# A helical minibinder against an archaeal cupin

The starting design was an 83-residue minibinder that laid two of its three helices and a loop against its target, an archaeal Cupin 2 conserved barrel domain protein. All structures and outcomes here are computed predictions, and real binding may differ.

Target: MKIFDVIDEMKGMQPAEGTKSNLLYQADEFKIRRIGLSPRDEILPCRMASNVVFYVVAGSAEVSVDGVRNYLCEGKCLVTGPATLSMKSEEGATILGIQISKM

Starting design: GKEREKYIAELYKLNKEIGEYDKELDKLIKEIKDPEKKKEKKKLLKKVDDKANSYFDQKEIDVEFLKEIIEALKKLVKLFKSN

Predicted structure:
Amino acid sequence: MKIFDVIDEMKGMQPAEGTKSNLLYQADEFKIRRIGLSPRDEILPCRMASNVVFYVVAGSAEVSVDGVRNYLCEGKCLVTGPATLSMKSEEGATILGIQISKM
Amino acid sequence: GKEREKYIAELYKLNKEIGEYDKELDKLIKEIKDPEKKKEKKKLLKKVDDKANSYFDQKEIDVEFLKEIIEALKKLVKLFKSN
């Protein structure tokens, strides 16, 4: 059992300076990441071969799924199968990312 | 600008190609009847997919990175078909 603090204003794991994420947990079955976007930051298109869940913990982001833009504010949860994903955030965002491996 | 749009379009093109190889490899794995060989091939594909998804591990995503992933997937297709 592991407990993570993913909220920026609380003590816990923080992204290393100059990075966009911390890998919080890794197993064969799934991975959990804390994704941090600074204001006007973006993540360029990358194919994810797994099912993914993105939960916006703080701020807001635009997540593109196969080029289709989805605006996510705090509290929104996006679930998708394998797709080409990209993100950008005007104000900054903290996002909990879960990758679920194929069996 | 137009240069950035062309660059982003190239990234989408390469990512689409990666998706096509992933689907082909998934199909080849599904056809494997020996449980141990199937497990071995799943592990090989997972290693390449994990490298492709290392995007969040501080690696820059660019055209050269995606081309390296494509070459790795091509090698797996060839390997899986030769078994």
């Amino acid at each position: 059992m592991k407990i993570f603090d993913v909220i920026d204003e609380m003590k816990g794991m923080q992204p290393a300076e100059g990075t966009k994420s911390n890998l919080l947990y890794q197993a064969d079955e799934f991975k959990i990441r804390r994704i941090g976007l600074s204001p006007r930051d973006e993540i360029l298109p990358c194919r994810m071969a797994s099912n993914v869940v993105f939960y916006v913990v703080a701020g807001s982001a635009e997540v593109s799924v196969d080029g289709v833009r989805n605006y996510l504010c705090e509290g929104k949860c996006l679930v998708t199968g394998p797709a080409t994903l990209s993100m950008k955030s005007e104000e900054g965002a903290t996002i909990l990312g879960i990758q679920i491996s194929k069996m | 600008g137009k240069e950035r749009e062309k660059y982003i379009a190239e990234l989408y093109k390469l990512n689409k190609e990666i998706g096509e190889y992933d689907k082909e490899l998934d199909k080849l794995i599904k056809e494997i009847k020996d449980p141990e060989k199937k497990k071995e091939k799943k592990k090989l594909l997972k290693k390449v997919d994990d490298k492709a998804n290392s995007y969040f591990d501080q690696k820059e995503i660019d055209v050269e990175f995606l081309k390296e992933i494509i070459e790795a997937l091509k090698k797996l297709v060839k390997l899986f078909k030769s078994n």

The binder's first helix ran along the target loop from Leu44 to Arg47, with salt bridges to target Glu42 and Lys102. Its second helix met target Lys31, Met48 and Ala49. In the following loop, binder Phe56 nestled among target Arg33, Ile35, Ile43 and Met48. Each round was compared with the baseline, the best design up to that point.

## Round 1: N15M and Y55L

Binder Asn15, in the first helix, hydrogen-bonded to the target backbone at Pro45 and Arg47, while Tyr55, in the second, touched target Ile43 and Cys46. The pair came out far behind in the prediction. Met15 kept its neighbours without those bonds, and Leu55 reached only Cys46. Either loss could have mattered.

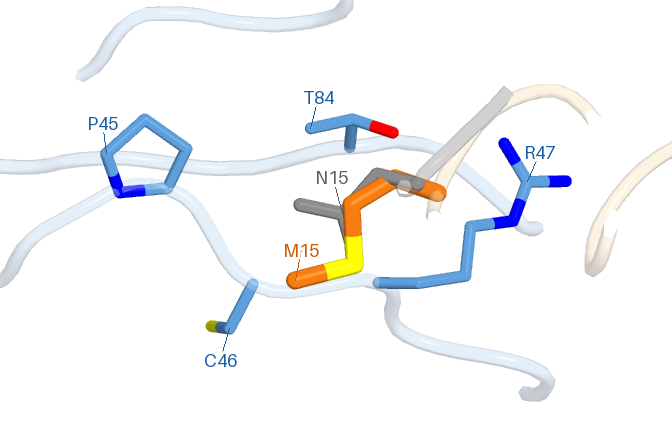
N15M beside target Pro45, Cys46, Arg47 and Thr84, with the old side chain gray, the new one orange and the target blue. Only one of the repeated predictions is pictured each time, with dashes for its possible hydrogen bonds; the description keeps to bonds found in a majority of the models.

## Round 2: G1N and L76K

Neither binder Gly1, at the chain's start, nor Leu76, in the third helix, had a steady target contact. Predicted affinity fell sharply. Lys76 grazed target Ala49, which binder Asp49 no longer touched. Replacing leucine with a charge may have disturbed the helical bundle, though neither swap was tried alone.

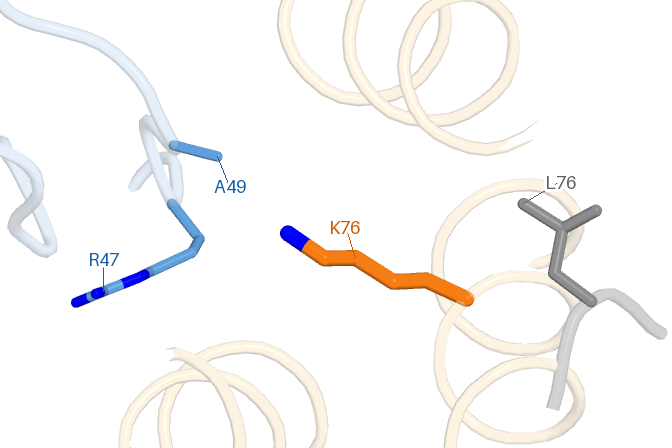
L76K near target Arg47 and Ala49, with the old binder laid onto the new pose.

## Round 3: D49K and I61V

Binder Asp49, in the second helix, rested against target Ala49, and loop residue Ile61 against target Cys46. The modelled interaction got much weaker. Both replacements kept those partners, but contacts with target Lys102 and Met103 gave way to new ones with Arg47 and Gln99. Perhaps the added lysine repelled Lys102.

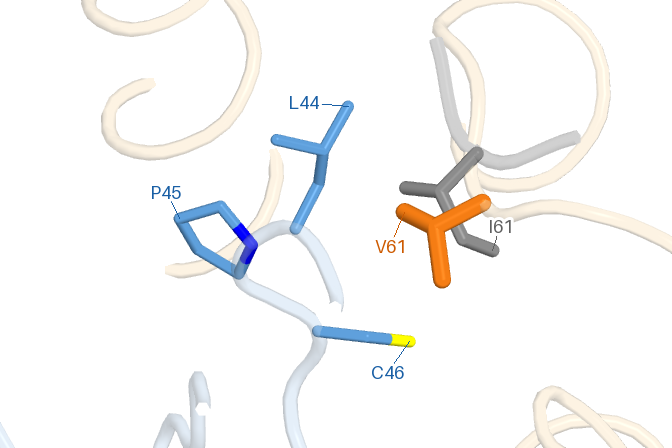
I61V beside target Leu44, Pro45 and Cys46.

## Round 4: N15E and Y55E

Glutamate replaced both binder Asn15, with its bonds to the target backbone, and Tyr55, which lay against target Ile43 and Cys46. This was predicted to be severely damaging. The variant could not be placed reliably, so its contacts are unknown. Two carboxylates may suit this patch of backbone and nonpolar side chains poorly.

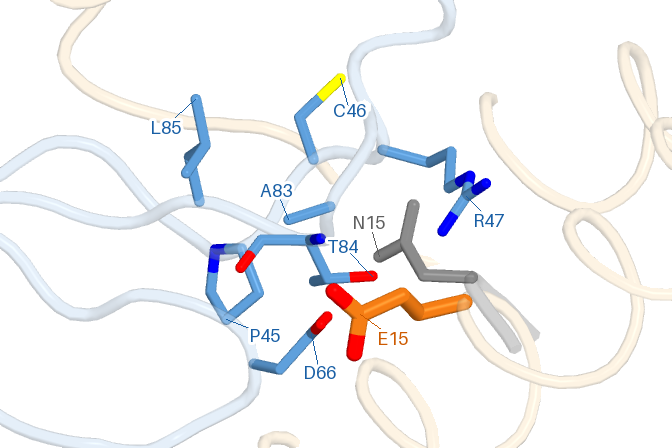
N15E laid onto the earlier design's pose, near target Pro45, Arg47, Asp66 and Thr84.

## Round 5: N15M and N53E

Binder Asn15 held the backbone of the target loop, and Asn53, in the second helix, touched target Met48. Predicted affinity fell. Met15 lost the backbone bonds, while Glu53 added hydrogen bonds to target Ala49, Ser50 and Gln99, possibly a partial compensation.

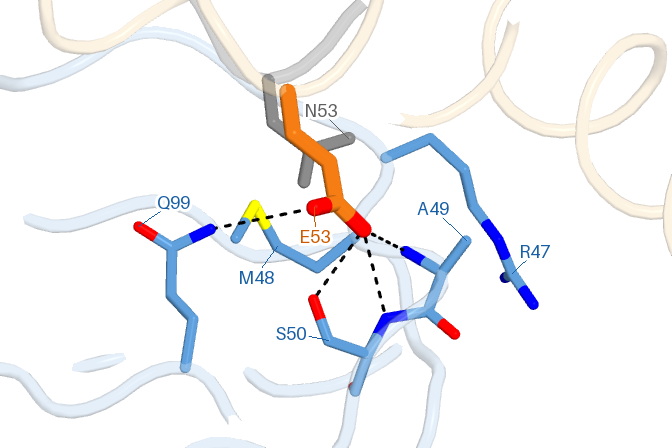
N53E among target Met48, Ala49, Ser50 and Gln99.

## Round 6: N15M

This swap changed only binder Asn15, the partner of target Pro45 and Arg47. The design came out far behind in the prediction. No dependable pose emerged, but methionine cannot reproduce the amide's hydrogen bonds, on which the starting interface probably relied. By comparison, N53E had apparently softened the loss in round 5.

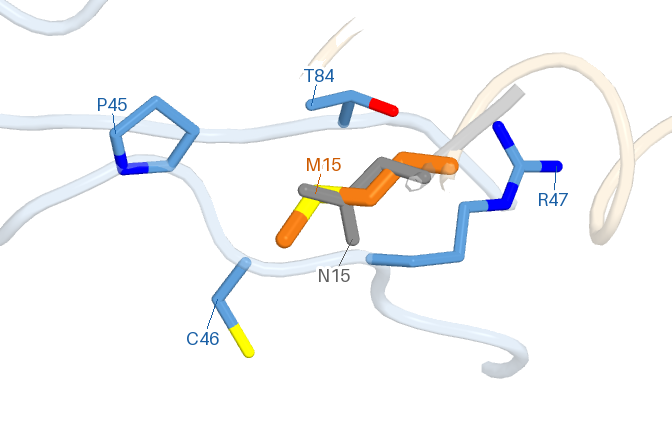
N15M with target Pro45, Cys46, Arg47 and Thr84.

## Round 7: L11F

In the first helix, binder Leu11 leaned on target Leu44 and Pro45. With phenylalanine there, the modelled interaction got weaker. The ring kept both partners, while binder Lys42 lost target Met103. The extra bulk may have nudged the binder without reaching anything new.

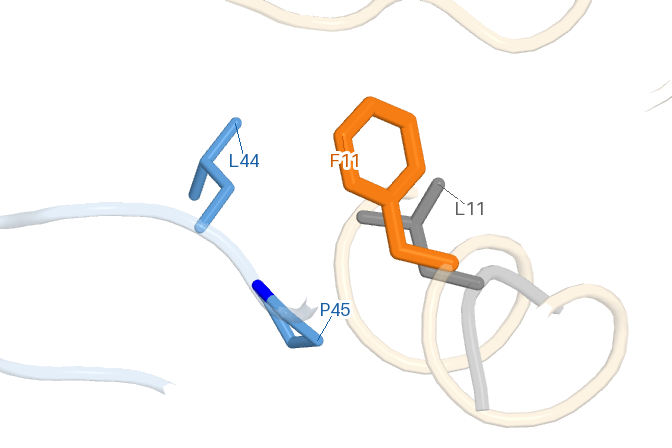
L11F against target Leu44 and Pro45.

## Round 8: D49E and N53E

Binder Asp49 and Asn53, a helical turn apart, touched target Ala49 and Met48 respectively. Predicted affinity rose, and this design became the baseline.

Both glutamates kept those contacts. Glu49 added a salt bridge to target Lys102, as did binder Asp22. Glu53 paired with target Lys31 and hydrogen-bonded to Gln99 and the Ala49 backbone. Longer acidic side chains probably reached these lysines more easily, although each swap's share is unknown.

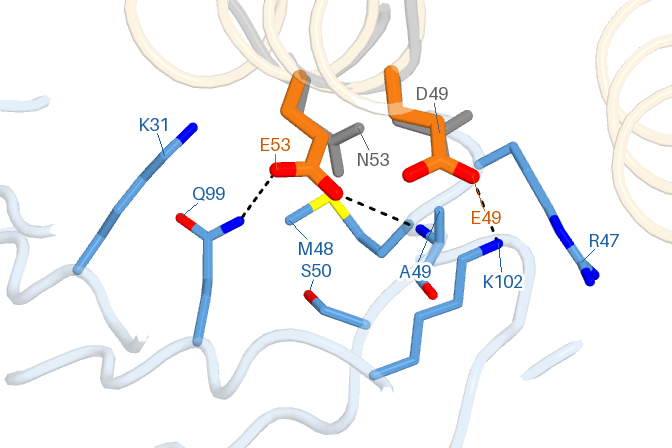
D49E and N53E with target Lys31, Met48, Ala49, Gln99 and Lys102.

## Round 9: I18Q

Binder Ile18, in the first helix, lay against target Arg47. Glutamine was predicted to be damaging. It still met Arg47, but binder Asp22 lost target Lys102, and binder Glu53 lost its backbone bond. A branched nonpolar group may brace the arginine's aliphatic stem better.

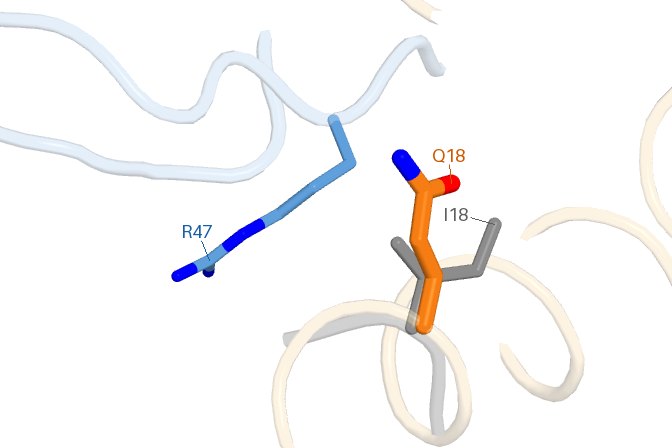
I18Q beside target Arg47.

## Round 10: Y55L and I61M

In this baseline, binder Tyr55 hydrogen-bonded to the target backbone at Leu44 and Pro45 and touched Cys46, while binder Ile61 met Leu44. The swaps were predicted to be tolerated, without gain, and were not kept. Leu55 only brushed Cys46, but Met61 covered both Leu44 and Cys46, perhaps filling in for the ring.

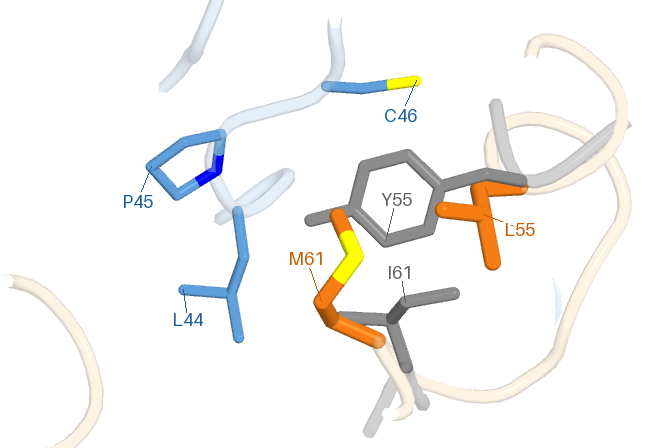
Y55L and I61M along target Leu44, Pro45 and Cys46.

## Round 11: L11F and Y55I

Binder Leu11 and Tyr55 both contacted target Leu44 and Pro45. The variant came out behind in the prediction. Phe11 kept those partners, whereas Ile55 sat against target Ile43 and Cys46 without tyrosine's hydrogen bonds. Since L11F had already cost something alone, Y55I cannot be singled out.

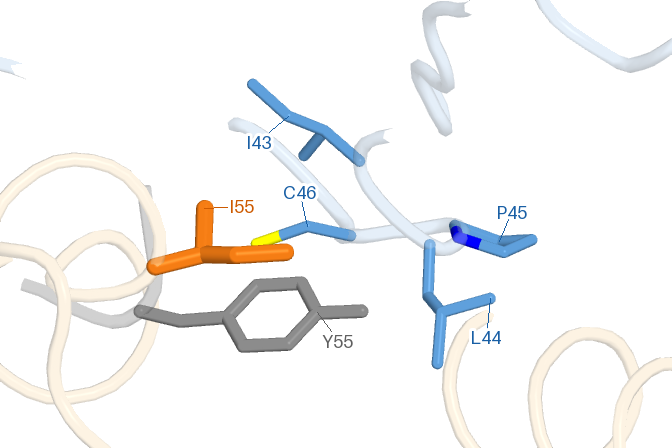
Y55I beside target Ile43, Leu44, Pro45 and Cys46.

## Round 12: K41F

Binder Lys41, in the second helix, had no lasting contact with the target. Predicted affinity was essentially unchanged, and the baseline stood. Phenylalanine found no partner either, so despite some shifts elsewhere, this position seemed to lie outside the interface.

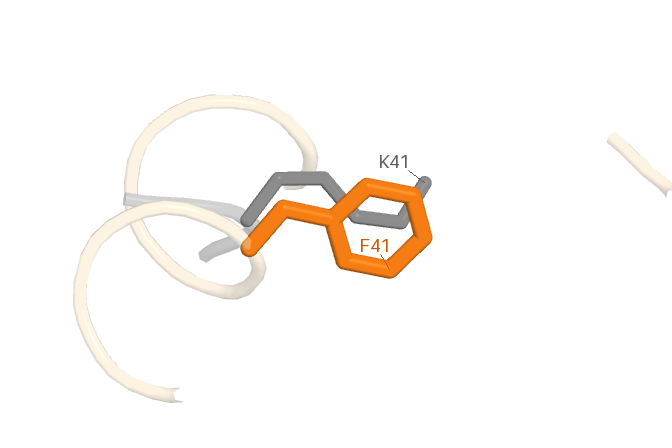
K41F, with no target residue close enough to draw.

## Round 13: D50P and D57S

Binder Asp50, in the second helix, formed a salt bridge with target Lys31, while loop residue Asp57 paired with target Arg33 and hydrogen-bonded to Ser21. The modelled interaction got weaker. Those links disappeared, leaving Pro50 against target Cys46 and Ser57 skimming target Gly18 and Thr19. Proline may also have distorted the helix, but its effect was not isolated.

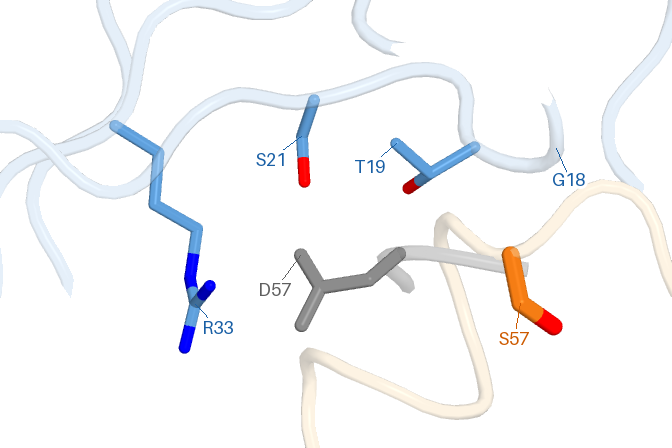
D57S near target Gly18, Thr19, Ser21 and Arg33.

## Round 14: N15I

Binder Asn15 still bonded to the target backbone at Pro45 and Arg47. With isoleucine, predicted affinity fell steeply. Ile15 kept the same neighbours but no hydrogen bonds, and binder Leu11 came away from target Leu44 and Pro45. The amide probably helped seat the first helix in this baseline.

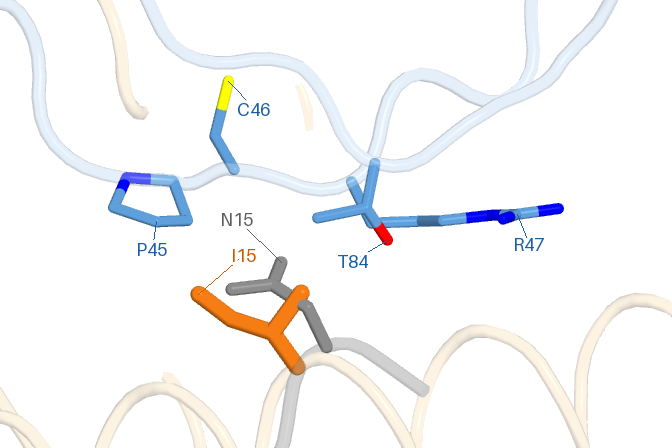
N15I among target Pro45, Cys46, Arg47 and Thr84.

## Round 15: D57G

Glycine replaced binder Asp57, which engaged target Ser21 and Arg33. The swap was predicted to be advantageous and joined D49E and N53E in the baseline.

Gly57 gave up both links but made a backbone-to-backbone hydrogen bond with target Lys20, and binder Phe56 settled against Ser21. Glycine's flexibility may have allowed a closer loop fit that was worth more than the salt bridge.

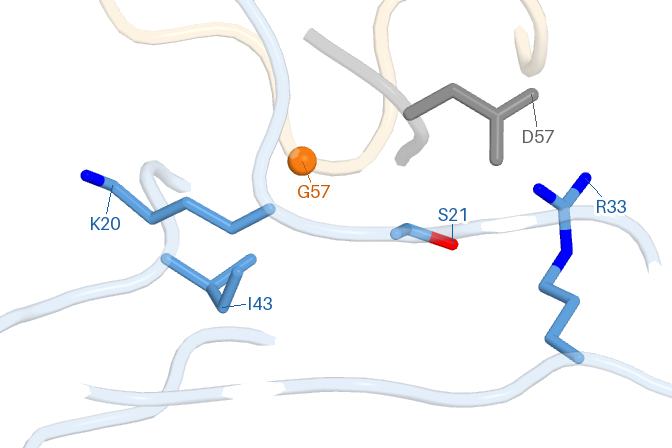
D57G with target Lys20, Ser21, Arg33 and Ile43.

## Round 16: G19I and G57D

Binder Gly19, in the first helix, scarcely reached target Arg47, and Gly57 held the backbone of target Lys20. The pair came out far behind in the prediction. Ile19 pressed against Arg47, Asp57 regained its former partners, and the first helix lost contacts at target Pro45, Ser86 and Lys102. Undoing D57G likely explained part of the drop, and crowding by Ile19 may have added to it.

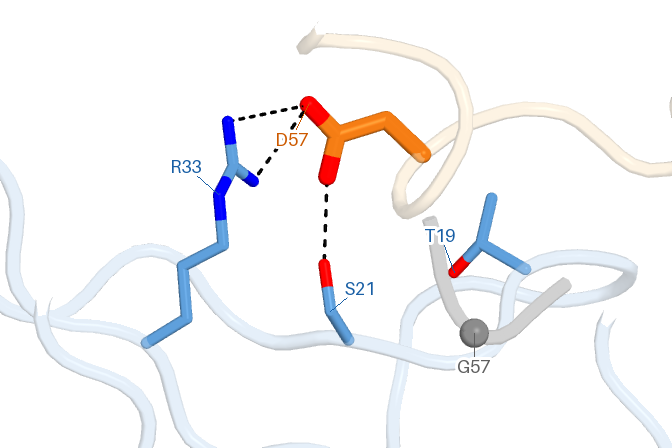
G57D near target Thr19, Ser21 and Arg33, with the old binder laid onto the new pose.

## Round 17: N15M and Q58K

Binder Asn15 retained its backbone bonds, while loop residue Gln58 lightly touched target Gly18, Thr19 and Leu44. The modelled interaction held about level, and neither swap was kept. Lys58 stayed peripheral, and Met15 lost the bonds and its contact with target Thr84. The swaps already adopted may have made the interface less dependent on Asn15.

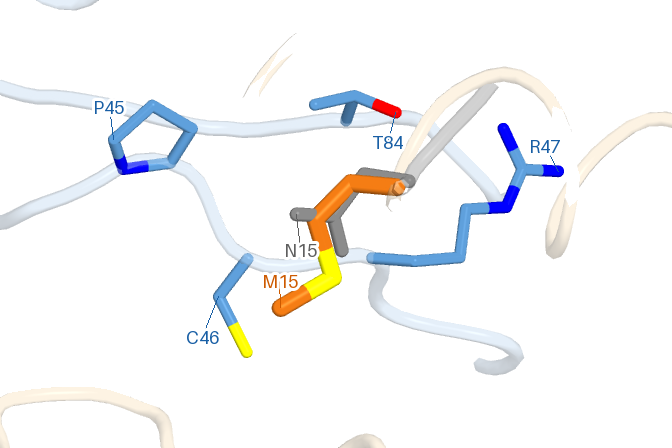
N15M beside target Pro45, Cys46, Arg47 and Thr84.

## Round 18: E3A and N15M

Binder Glu3, early in the first helix, had no steady target partner, whereas Asn15 bonded to target Pro45 and Arg47. The pair was predicted to be tolerated, leaving the baseline in place. Ala3 stayed clear of the target, and Met15 sat as in round 17. A similar result with a different companion swap suggested that the tolerance came from the baseline itself.

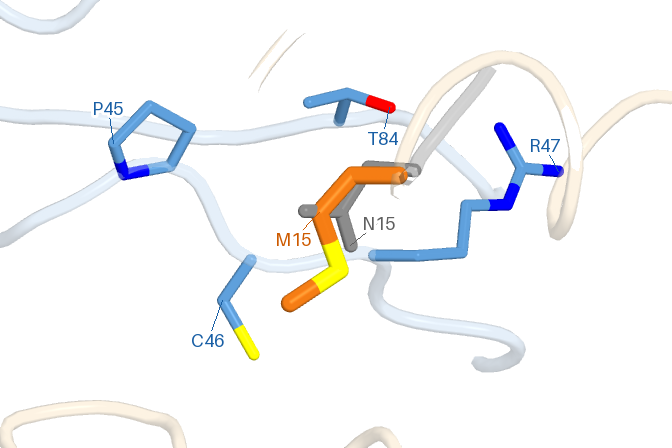
N15M near target Pro45, Cys46, Arg47 and Thr84.

## The design with D49E, N53E and D57G

The best design came from round 15. It finished far ahead of the start in the prediction, with a confidently modelled interface.

Final design: GKEREKYIAELYKLNKEIGEYDKELDKLIKEIKDPEKKKEKKKLLKKVEDKAESYFGQKEIDVEFLKEIIEALKKLVKLFKSN

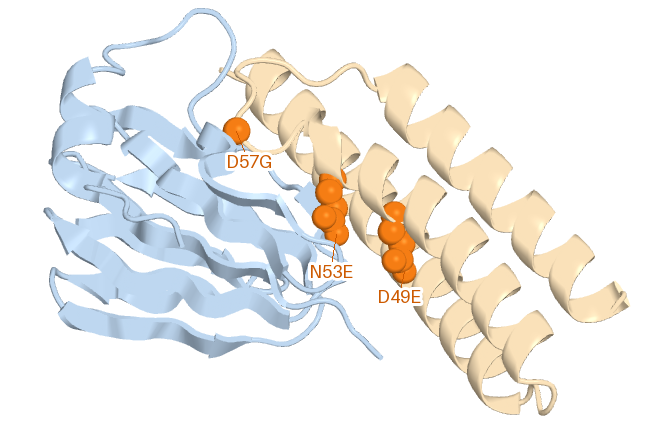
The final complex, with the target pale blue, the binder pale orange and side chains that differ from the start as orange spheres.

## What this target wants

Along the target loop from Leu44 to Arg47, the predictions favor aliphatic side chains at binder Leu11 and Ile18, and an amide at Asn15 to bond with the backbone. Binder Ile8, Tyr12 and Tyr55 complete that surface. Binder Phe56 and Arg4 also carry contacts, though neither was varied.

Facing target Lys31 and Lys102, the predictions favor acids, with binder Glu49 and Glu53 together supported by Asp22, Asp26 and Asp50. At binder position 57 they prefer glycine, whose backbone meets target Lys20.

They argue against phenylalanine at binder position 11, glutamine at 18 and replacing Asn15, where methionine was tolerated only in the final background. Lysine at binder positions 49 or 76, proline at 50, isoleucine at 19, and glutamate or isoleucine at 55 also warrant caution, although each came out behind in the prediction only as half of a pair.